Client: The target is the cytotoxic translational repressor of a toxin-antitoxin stability system.

Target sequence: MYQVRYSKKAQKQIKKLDKSVQRFLFSWIDKHIDGSDNPRQFGKGLTGNHAREWRYRIGDYRLICDIEDDKLIILALEFGHRRDIYK

Starting nanobody: EVQLVESGGGLVQTGDSLRLSCAASGSIVSDGKLAWFRQAPGKQRELVARVSSEGKIIYADFAKVRFTISRDTAKQTVYLQMSSLRPEDTAVYYCAVLVLLDAYWGQGTQVTVSS

Folding the sequences together gives this model.
């Protein structure tokens, strides 16, 4: 099972959001990726300078991750509104 | 304010079983995940298992065959049944409540498995 962890940067970004958005985010993560055997079932791989990163779409928000298959960890690197993150 | 009281640790032999329990109290506990972590000397604290308020269970791969987590929602008590214990399971085992990004920790209970 893959486990989601959060970088310091991602934690700071999430803490700035309203609690309702935080609950929405964590509910989505709990349902779709945390504890998953297939973390790439959702989302898309990135290209270019970010080719090792994986992006999930969560409503109007984006979660950028590093999927560490050897450790079974999905490391959340960044989280933010789609206008503010990688686009 | 969250309070976590662990019990059930001790010294056992290879092949033995142990059951850890943790009583959790506080207004946020019913909405949180209850979890067991462990930390061996010189190593980072690692998840063993967690259970959500809705009953979803996640195990670390090393734990999913030999360990069973359960949650009594009425008492907000979490249990870890450990079977077929090995010397590498020797660690301090911590109970935790996880709410969004926040984690609240118990003081830990030592489990020592002799060969």
């Amino acid at each position: 099972m893959y486990q989601v962890r959060y970088s310091k940067k991602a934690q700071k970004q999430i803490k700035k959001l309203d609690k309702s958005v935080q609950r929405f985010l964590f509910s989505w993560i709990d349902k779709h990726i945390d504890g998953s055997d297939n973390p790439r079932q959702f989302g898309k791989g990135l290209t270019g300078n970010h080719a090792r990163e994986w992006r999930y779409r969560i409503g109007d928000y984006r979660l950028i991750c590093d999927i560490e298959d050897d450790k079974l960890i999905i490391l959340a690197l960044e989280f933010g509104h789609r206008r503010d993150i990688y686009k | 304010e969250v309070q976590l009281v662990e019990s059930g640790g001790g010294l056992v032999q290879t092949g033995d079983s142990l059951r850890l329990s943790c009583a959790a109290s506080g207004s946020i506990v019913s909405d949180g995940k209850l979890a067991w972590f462990r930390q061996a000397p010189g190593k980072q604290r690692e998840l063993v298992a967690r259970v959500s308020s809705e009953g979803k269970i996640i195990y670390a791969d090393f734990a999913k065959v030999r360990f069973t987590i359960s949650r009594d929602t009425a008492k907000q008590t979490v249990y870890l049944q450990m079977s077929s214990l090995r010397p590498e399971d020797t660690a301090v085992y911590y109970c935790a409540v996880l709410v969004l990004l926040d984690a609240y920790w118990g003081q830990g209970t030592q489990v020592t498995v002799s060969s």

Consultant: All structures and binding effects here are computed, not measured.

Client: Numbering each chain sequentially, is predicted binding preserved, improved or reduced by R50H+Y59F in the nanobody?

Consultant: Reduced. In CDR2, Arg50 forms a salt bridge with the target's Asp34, while Tyr59 only grazes its Met1. The mutant cannot be placed reliably. Histidine is shorter and mostly neutral, so it probably loses the bridge.

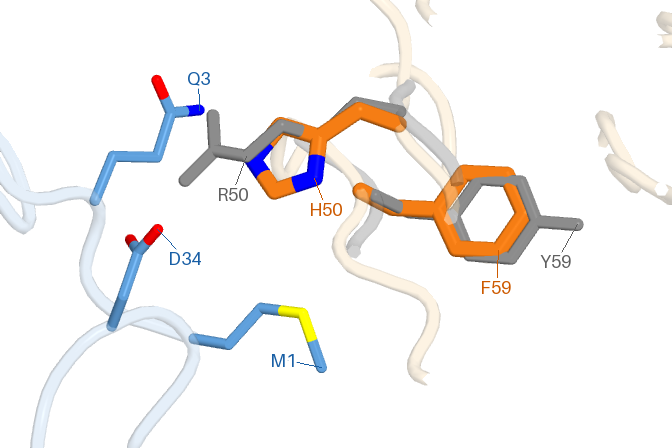
R50H+Y59F near the target's Met1, Gln3 and Asp34, with old side chains gray, new ones orange and target residues blue. Only one of the repeated predictions is pictured each time, with dashes for its possible hydrogen bonds; the text goes by what most predictions agree on, which may be fewer bonds.

Client: What is the expected outcome of R50H+I58P?

Consultant: Likely impaired relative to the reference, still the starting design. Besides Arg50, this removes CDR2's Ile58, which rests against the target's Met1, Asp34 and Gly35. Proline could also distort the backbone, but no dependable pose emerges to check.

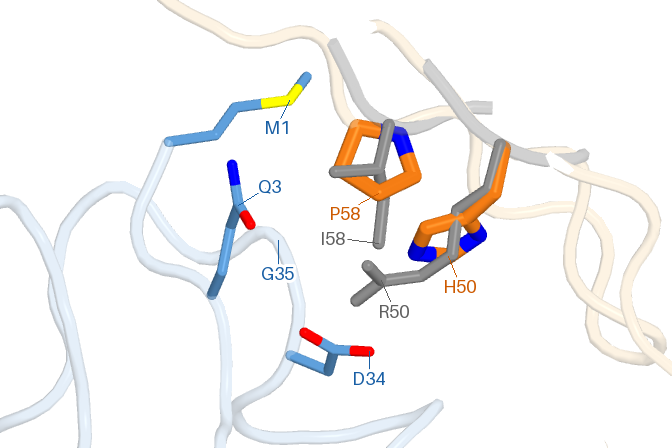
R50H+I58P overlaid on the reference pose, near target Met1, Asp34 and Gly35.

Client: Should K56N+L101G bind worse than the reference?

Consultant: Yes, it is predicted to. Lys56 in CDR2 hydrogen-bonds to the target backbone at Asp30 and Asp34. Leu101 in CDR3 fills a largely hydrophobic patch formed by the target's Tyr6, Gln11, Ile14, Lys15 and Phe26. The mutant's placement is uncertain, but asparagine has less reach and glycine would leave that patch bare.

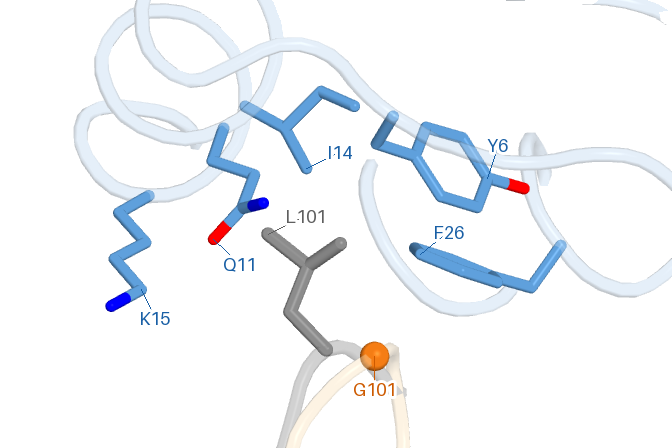
L101G overlaid on the reference pose, near target Tyr6, Ile14 and Phe26.

Client: How does predicted binding respond to K33G+R50L?

Consultant: It falls, and the model finds no convincing arrangement. Lys33 in CDR1 pairs with the target's Asp30, as Arg50 does with Asp34. Neither glycine nor leucine can complement those acids.

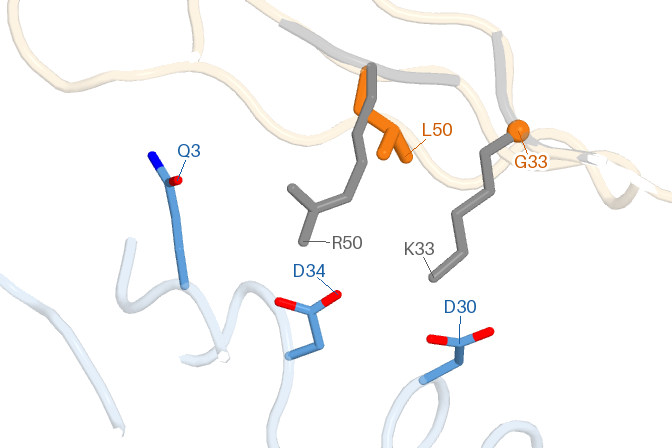
K33G+R50L overlaid on the reference pose, near target Asp30 and Asp34.

Client: What should we expect from E54L+L100M?

Consultant: Likely improved binding, so it becomes the reference. Glu54 in CDR2 has no stable contact, whereas Leu54 brushes the target's Asp30 and Lys31. In CDR3, Met100 covers the target's Gln22, Arg23 and Phe26 just as leucine does. The binder's Lys56 gains a hydrogen bond to the Lys31 backbone, and its Ile58 trades Asp34 for Gln3. Removing a negative charge near Asp30 may help, though either mutation could be responsible.

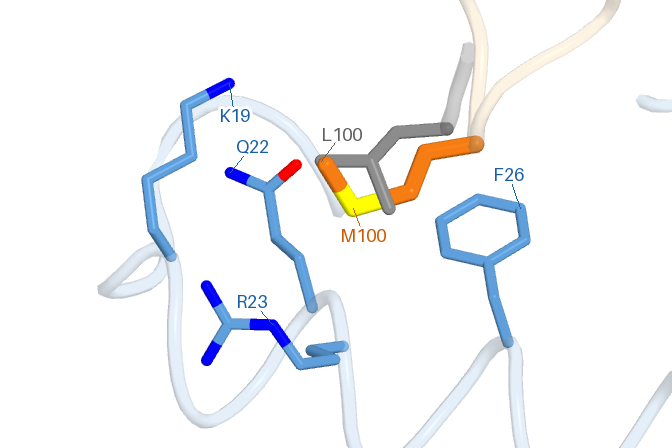
L100M beside target Gln22, Arg23 and Phe26.

Client: Would L101Y+D102R bind worse than this reference?

Consultant: Yes, far worse by prediction. Leu101 occupies the hydrophobic patch, while its CDR3 neighbour Asp102 makes no lasting contact. The mutant has no trustworthy pose. Perhaps this loop cannot accommodate the larger side chains.

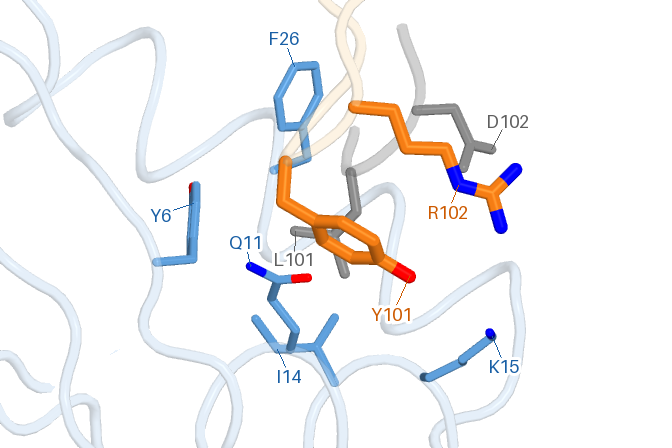
L101Y+D102R near target Tyr6, Ile14 and Phe26.

Client: Does K33F+R50F preserve, improve or reduce predicted binding?

Consultant: It reduces it sharply. Lys33 now bridges both Asp30 and Asp34 on the target, and Arg50 shares Asp34. No reliable complex emerges, plausibly because aromatic bulk cannot replace charge pairing.

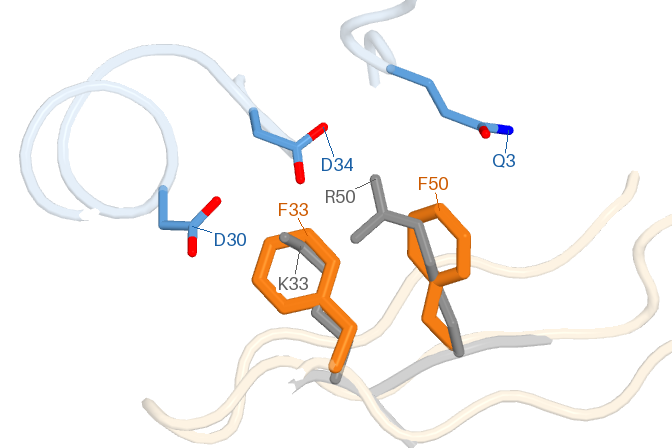
K33F+R50F overlaid on the reference pose, near target Asp30 and Asp34.

Client: What is the outlook for V99W+M100G?

Consultant: Likely improved, and both mutations carry forward. Val99 in CDR3 makes no consistent contact, but Trp99 lies against the target's Arg23 and Phe26, partners that suit a broad aromatic ring. Gly100 gives up methionine's packing and only skims the target's Tyr6 and Phe26, while the binder's Ile58 picks up Met1. Tryptophan seems to take over methionine's job, with glycine perhaps making room.

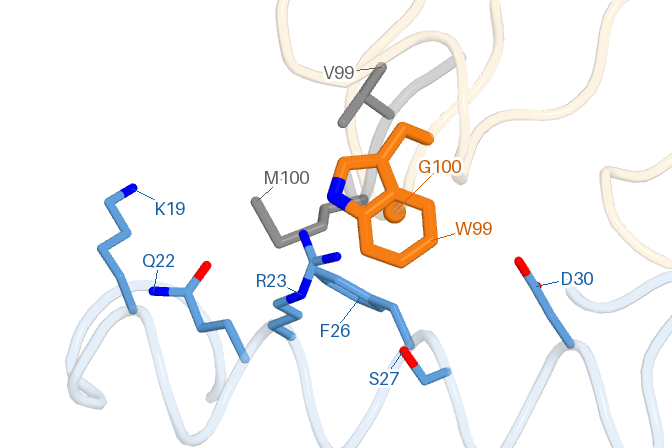
V99W+M100G beside target Gln22, Arg23 and Phe26.

Client: On this background, should L101Y+D102R bind worse than the reference?

Consultant: No, it should bind better, and it becomes the reference. Tyr101 keeps leucine's contacts with the target's Tyr6, Gln11, Ile14 and Phe26, dropping Lys15. Arg102 hydrogen-bonds to the target's Gln22, which aspartate does not engage. The gain comes despite the binder's Lys56 losing its backbone bonds to Asp30 and Lys31. The same pair is strongly disfavored beside Val99 and Met100, so Trp99 and Gly100 presumably change what the loop can hold.

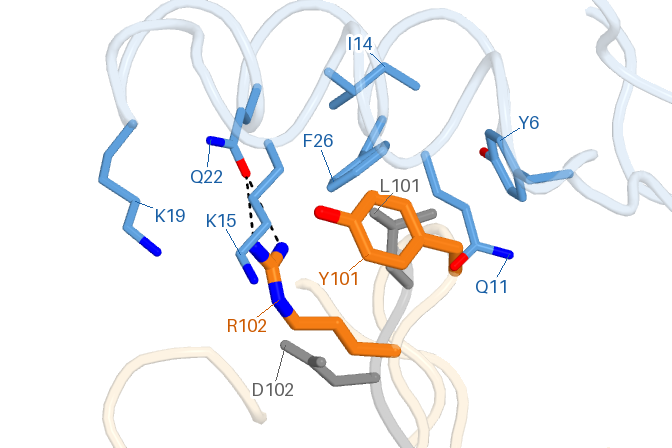
L101Y+D102R beside target Tyr6, Ile14, Gln22 and Phe26.

Client: What happens to predicted binding with R50K+G100A?

Consultant: It drops steeply, leaving the pose unresolved. Arg50 both bridges the target's Asp34 and leans on its Gln3. Lysine keeps the charge but lacks arginine's flat, branched tip. Alanine could instead strain the loop at Gly100, which hardly contacts the target.

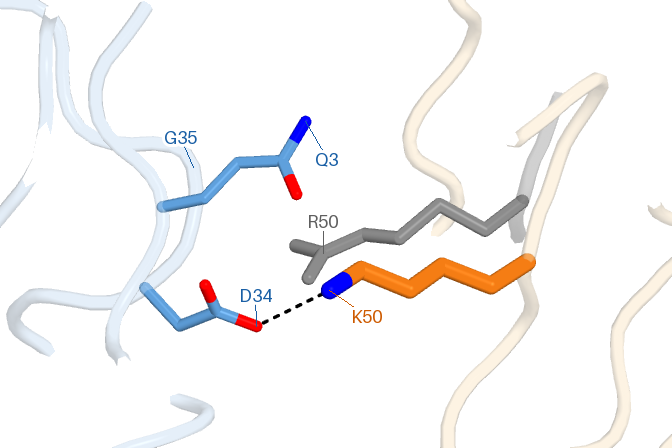
R50K near target Gln3, Asp34 and Gly35.

Client: What is the expected result of D31I+Y101L?

Consultant: Likely severely impaired. Asp31 in CDR1 forms a salt bridge with the target's Arg23, whereas isoleucine merely brushes Arg23 and Asp30. Leu101 regains the target's Lys15 and the binder's Lys56 recovers its backbone bonds, but Arg102 lets go of Gln22. The lost salt bridge and tyrosine ring may both matter.

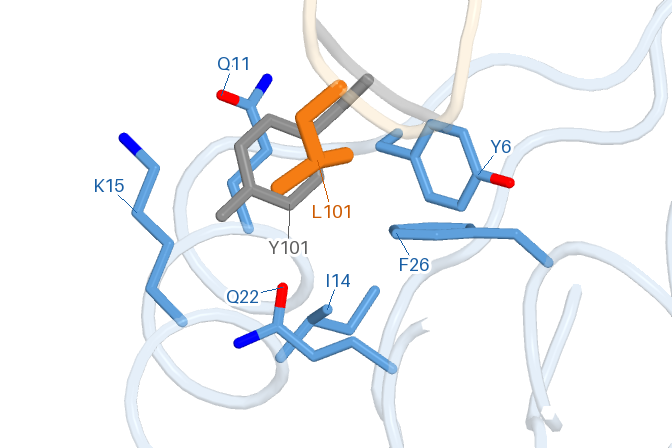
Y101L beside target Tyr6, Ile14, Lys15 and Phe26.

Client: Should K33E+W99T bind worse than the reference?

Consultant: Yes, much worse in the model, with no credible pose. Glutamate would repel the target's Asp30 and Asp34, which Lys33 attracts. Threonine is probably too small to cover the target's Arg23 and Phe26 as Trp99 does.

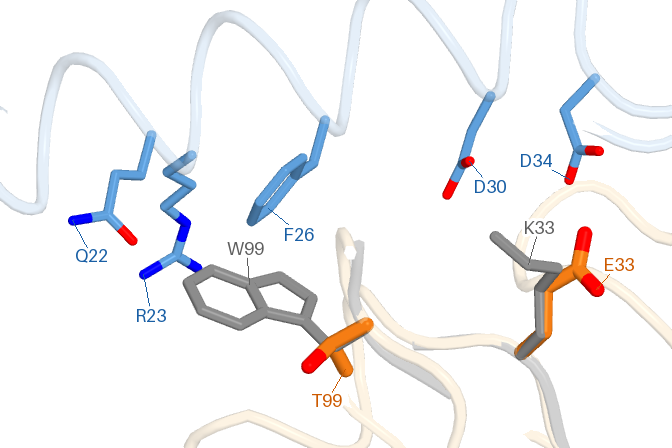
K33E+W99T overlaid on the reference pose, near target Arg23, Phe26, Asp30 and Asp34.

Client: Is predicted binding preserved, improved or reduced by G100S+Y101M?

Consultant: Greatly reduced. Methionine removes Tyr101's ring from the patch around the target's Tyr6 and Phe26, and serine restricts the backbone more than Gly100. The mutant's position is too uncertain to tell which matters.

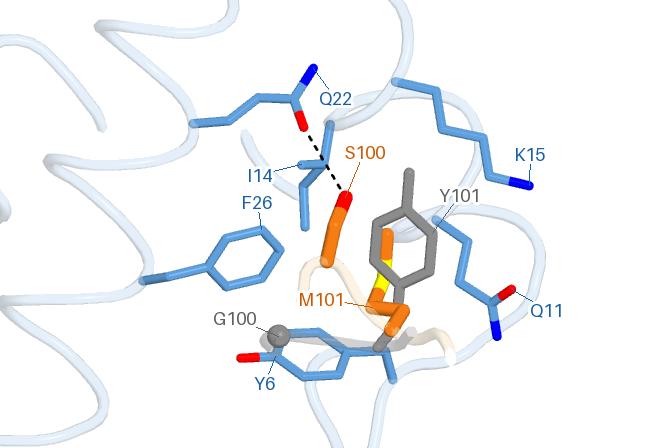
G100S+Y101M near target Tyr6, Ile14 and Phe26.

Client: How is Y101L+R102H expected to compare?

Consultant: Likely far weaker than the reference. Leu101 touches all of tyrosine's partners plus the target's Lys15, but His102 loses arginine's hydrogen bond to Gln22 and finds no replacement. Both mutants restoring leucine fare badly, suggesting that this loop now prefers tyrosine.

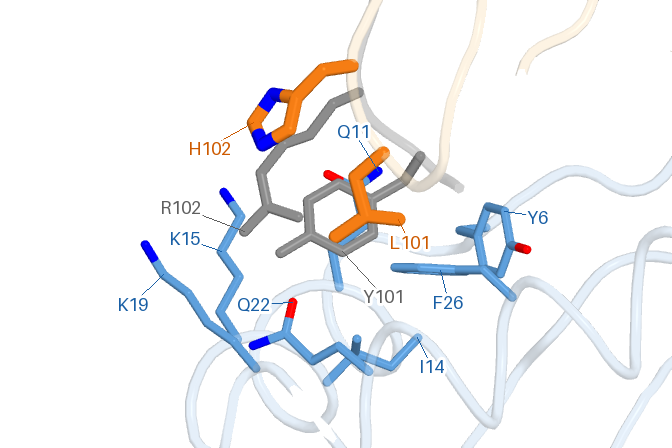
Y101L+R102H near target Tyr6, Lys15, Gln22 and Phe26.

Client: Would L54F+R102Y bind worse than the reference?

Consultant: No, it should be about the same, so the reference stays. Leu54 rests on the target's Lys31, and phenylalanine adds Asp30. Tyr102 exchanges the Gln22 hydrogen bond for packing against the target's Phe26. The binder's Trp99 also reaches Gln22 and its Tyr101 bonds to the Gln11 backbone, but its Arg50 approaches the target's like-charged Arg5. Gains and losses apparently cancel.

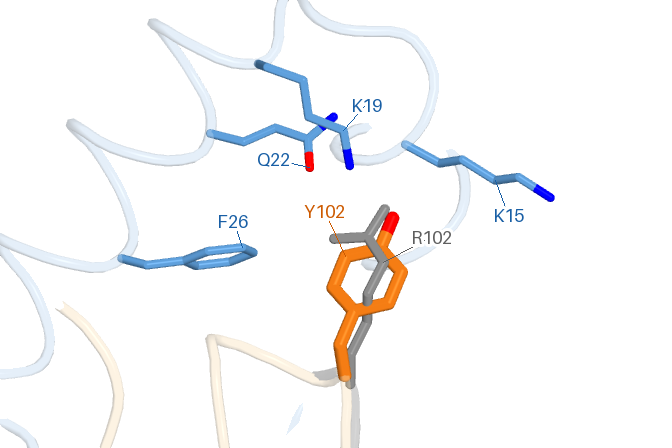
R102Y beside target Gln22 and Phe26.

Client: What does W99E+Y101F do to predicted binding?

Consultant: It reduces it. Glu99 keeps the target's Phe26 but loses tryptophan's contact with Arg23, forming no salt bridge despite the opposite charge. Phe101 retains tyrosine's partners and adds the target's Lys15. The missing tryptophan surface is a plausible cause, though tyrosine's hydroxyl could also count.

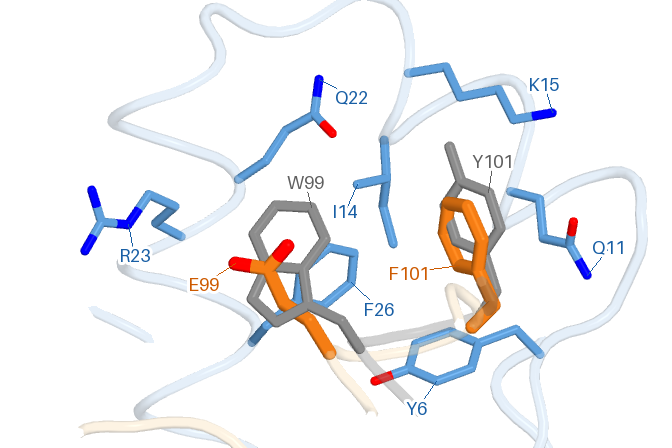
W99E+Y101F near target Tyr6, Arg23 and Phe26.

Client: What do you expect of L54W+Y101H?

Consultant: Likely heavily impaired. Trp54 contacts only the target's Lys31, as leucine does. His101 keeps the target's Tyr6 and Gln11 but loses Ile14 and Phe26, and the binder's Arg102 releases Gln22. The smaller, more polar ring probably underfills the patch.

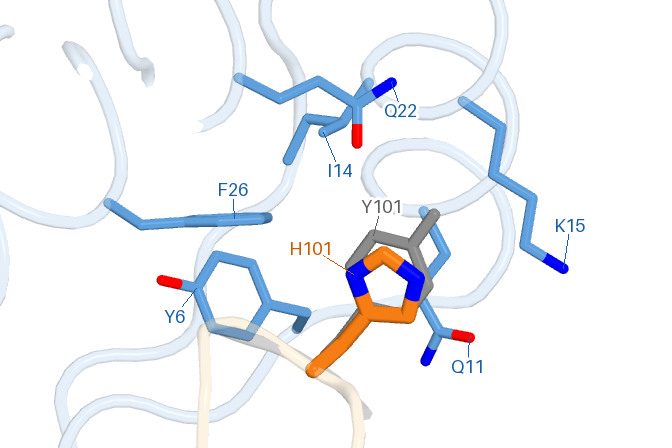
Y101H near target Tyr6, Gln11, Ile14 and Phe26.

Client: Which design is best overall?

Consultant: The one carrying E54L+V99W+L100G+L101Y+D102R. It has a confidently modelled interface and is predicted to bind far better than the start.

Its sequence: EVQLVESGGGLVQTGDSLRLSCAASGSIVSDGKLAWFRQAPGKQRELVARVSSLGKIIYADFAKVRFTISRDTAKQTVYLQMSSLRPEDTAVYYCAVLWGYRAYWGQGTQVTVSS

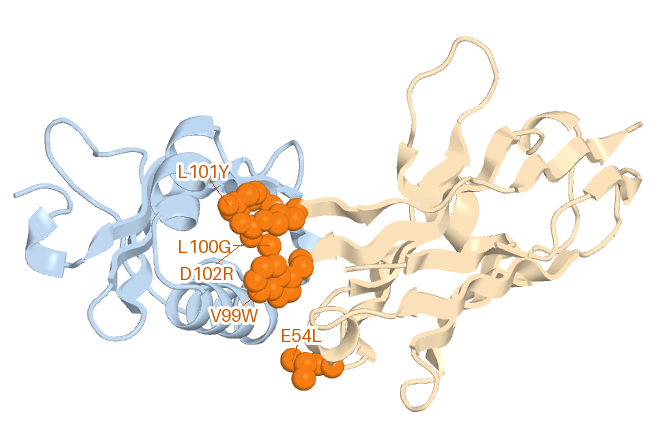
The final complex, with the target pale blue, the binder pale orange and mutated side chains as orange spheres.

Client: So what does this target want from a binder?

Consultant: The predictions favor complementary charges: binder Lys33 and Arg50 against the target's Asp30 and Asp34, and binder Asp31 against Arg23. They also favor aromatic CDR3 packing around the target's helical Phe26, with Trp99 covering Arg23 and Tyr101 reaching Tyr6, Gln11 and Ile14. Gly100 between them appears to help these rings fit.

The edges look more tolerant. Binder Leu54 and Arg102, contacting Lys31 and Gln22, can together become phenylalanine and tyrosine at little predicted cost.

Mutations come in pairs here, so individual preferences remain inferences. Still, the predictions argue against replacing Lys33 or Arg50, shrinking Trp99 or Tyr101, adding a side chain at Gly100, or installing Tyr101 and Arg102 without the neighbouring tryptophan and glycine.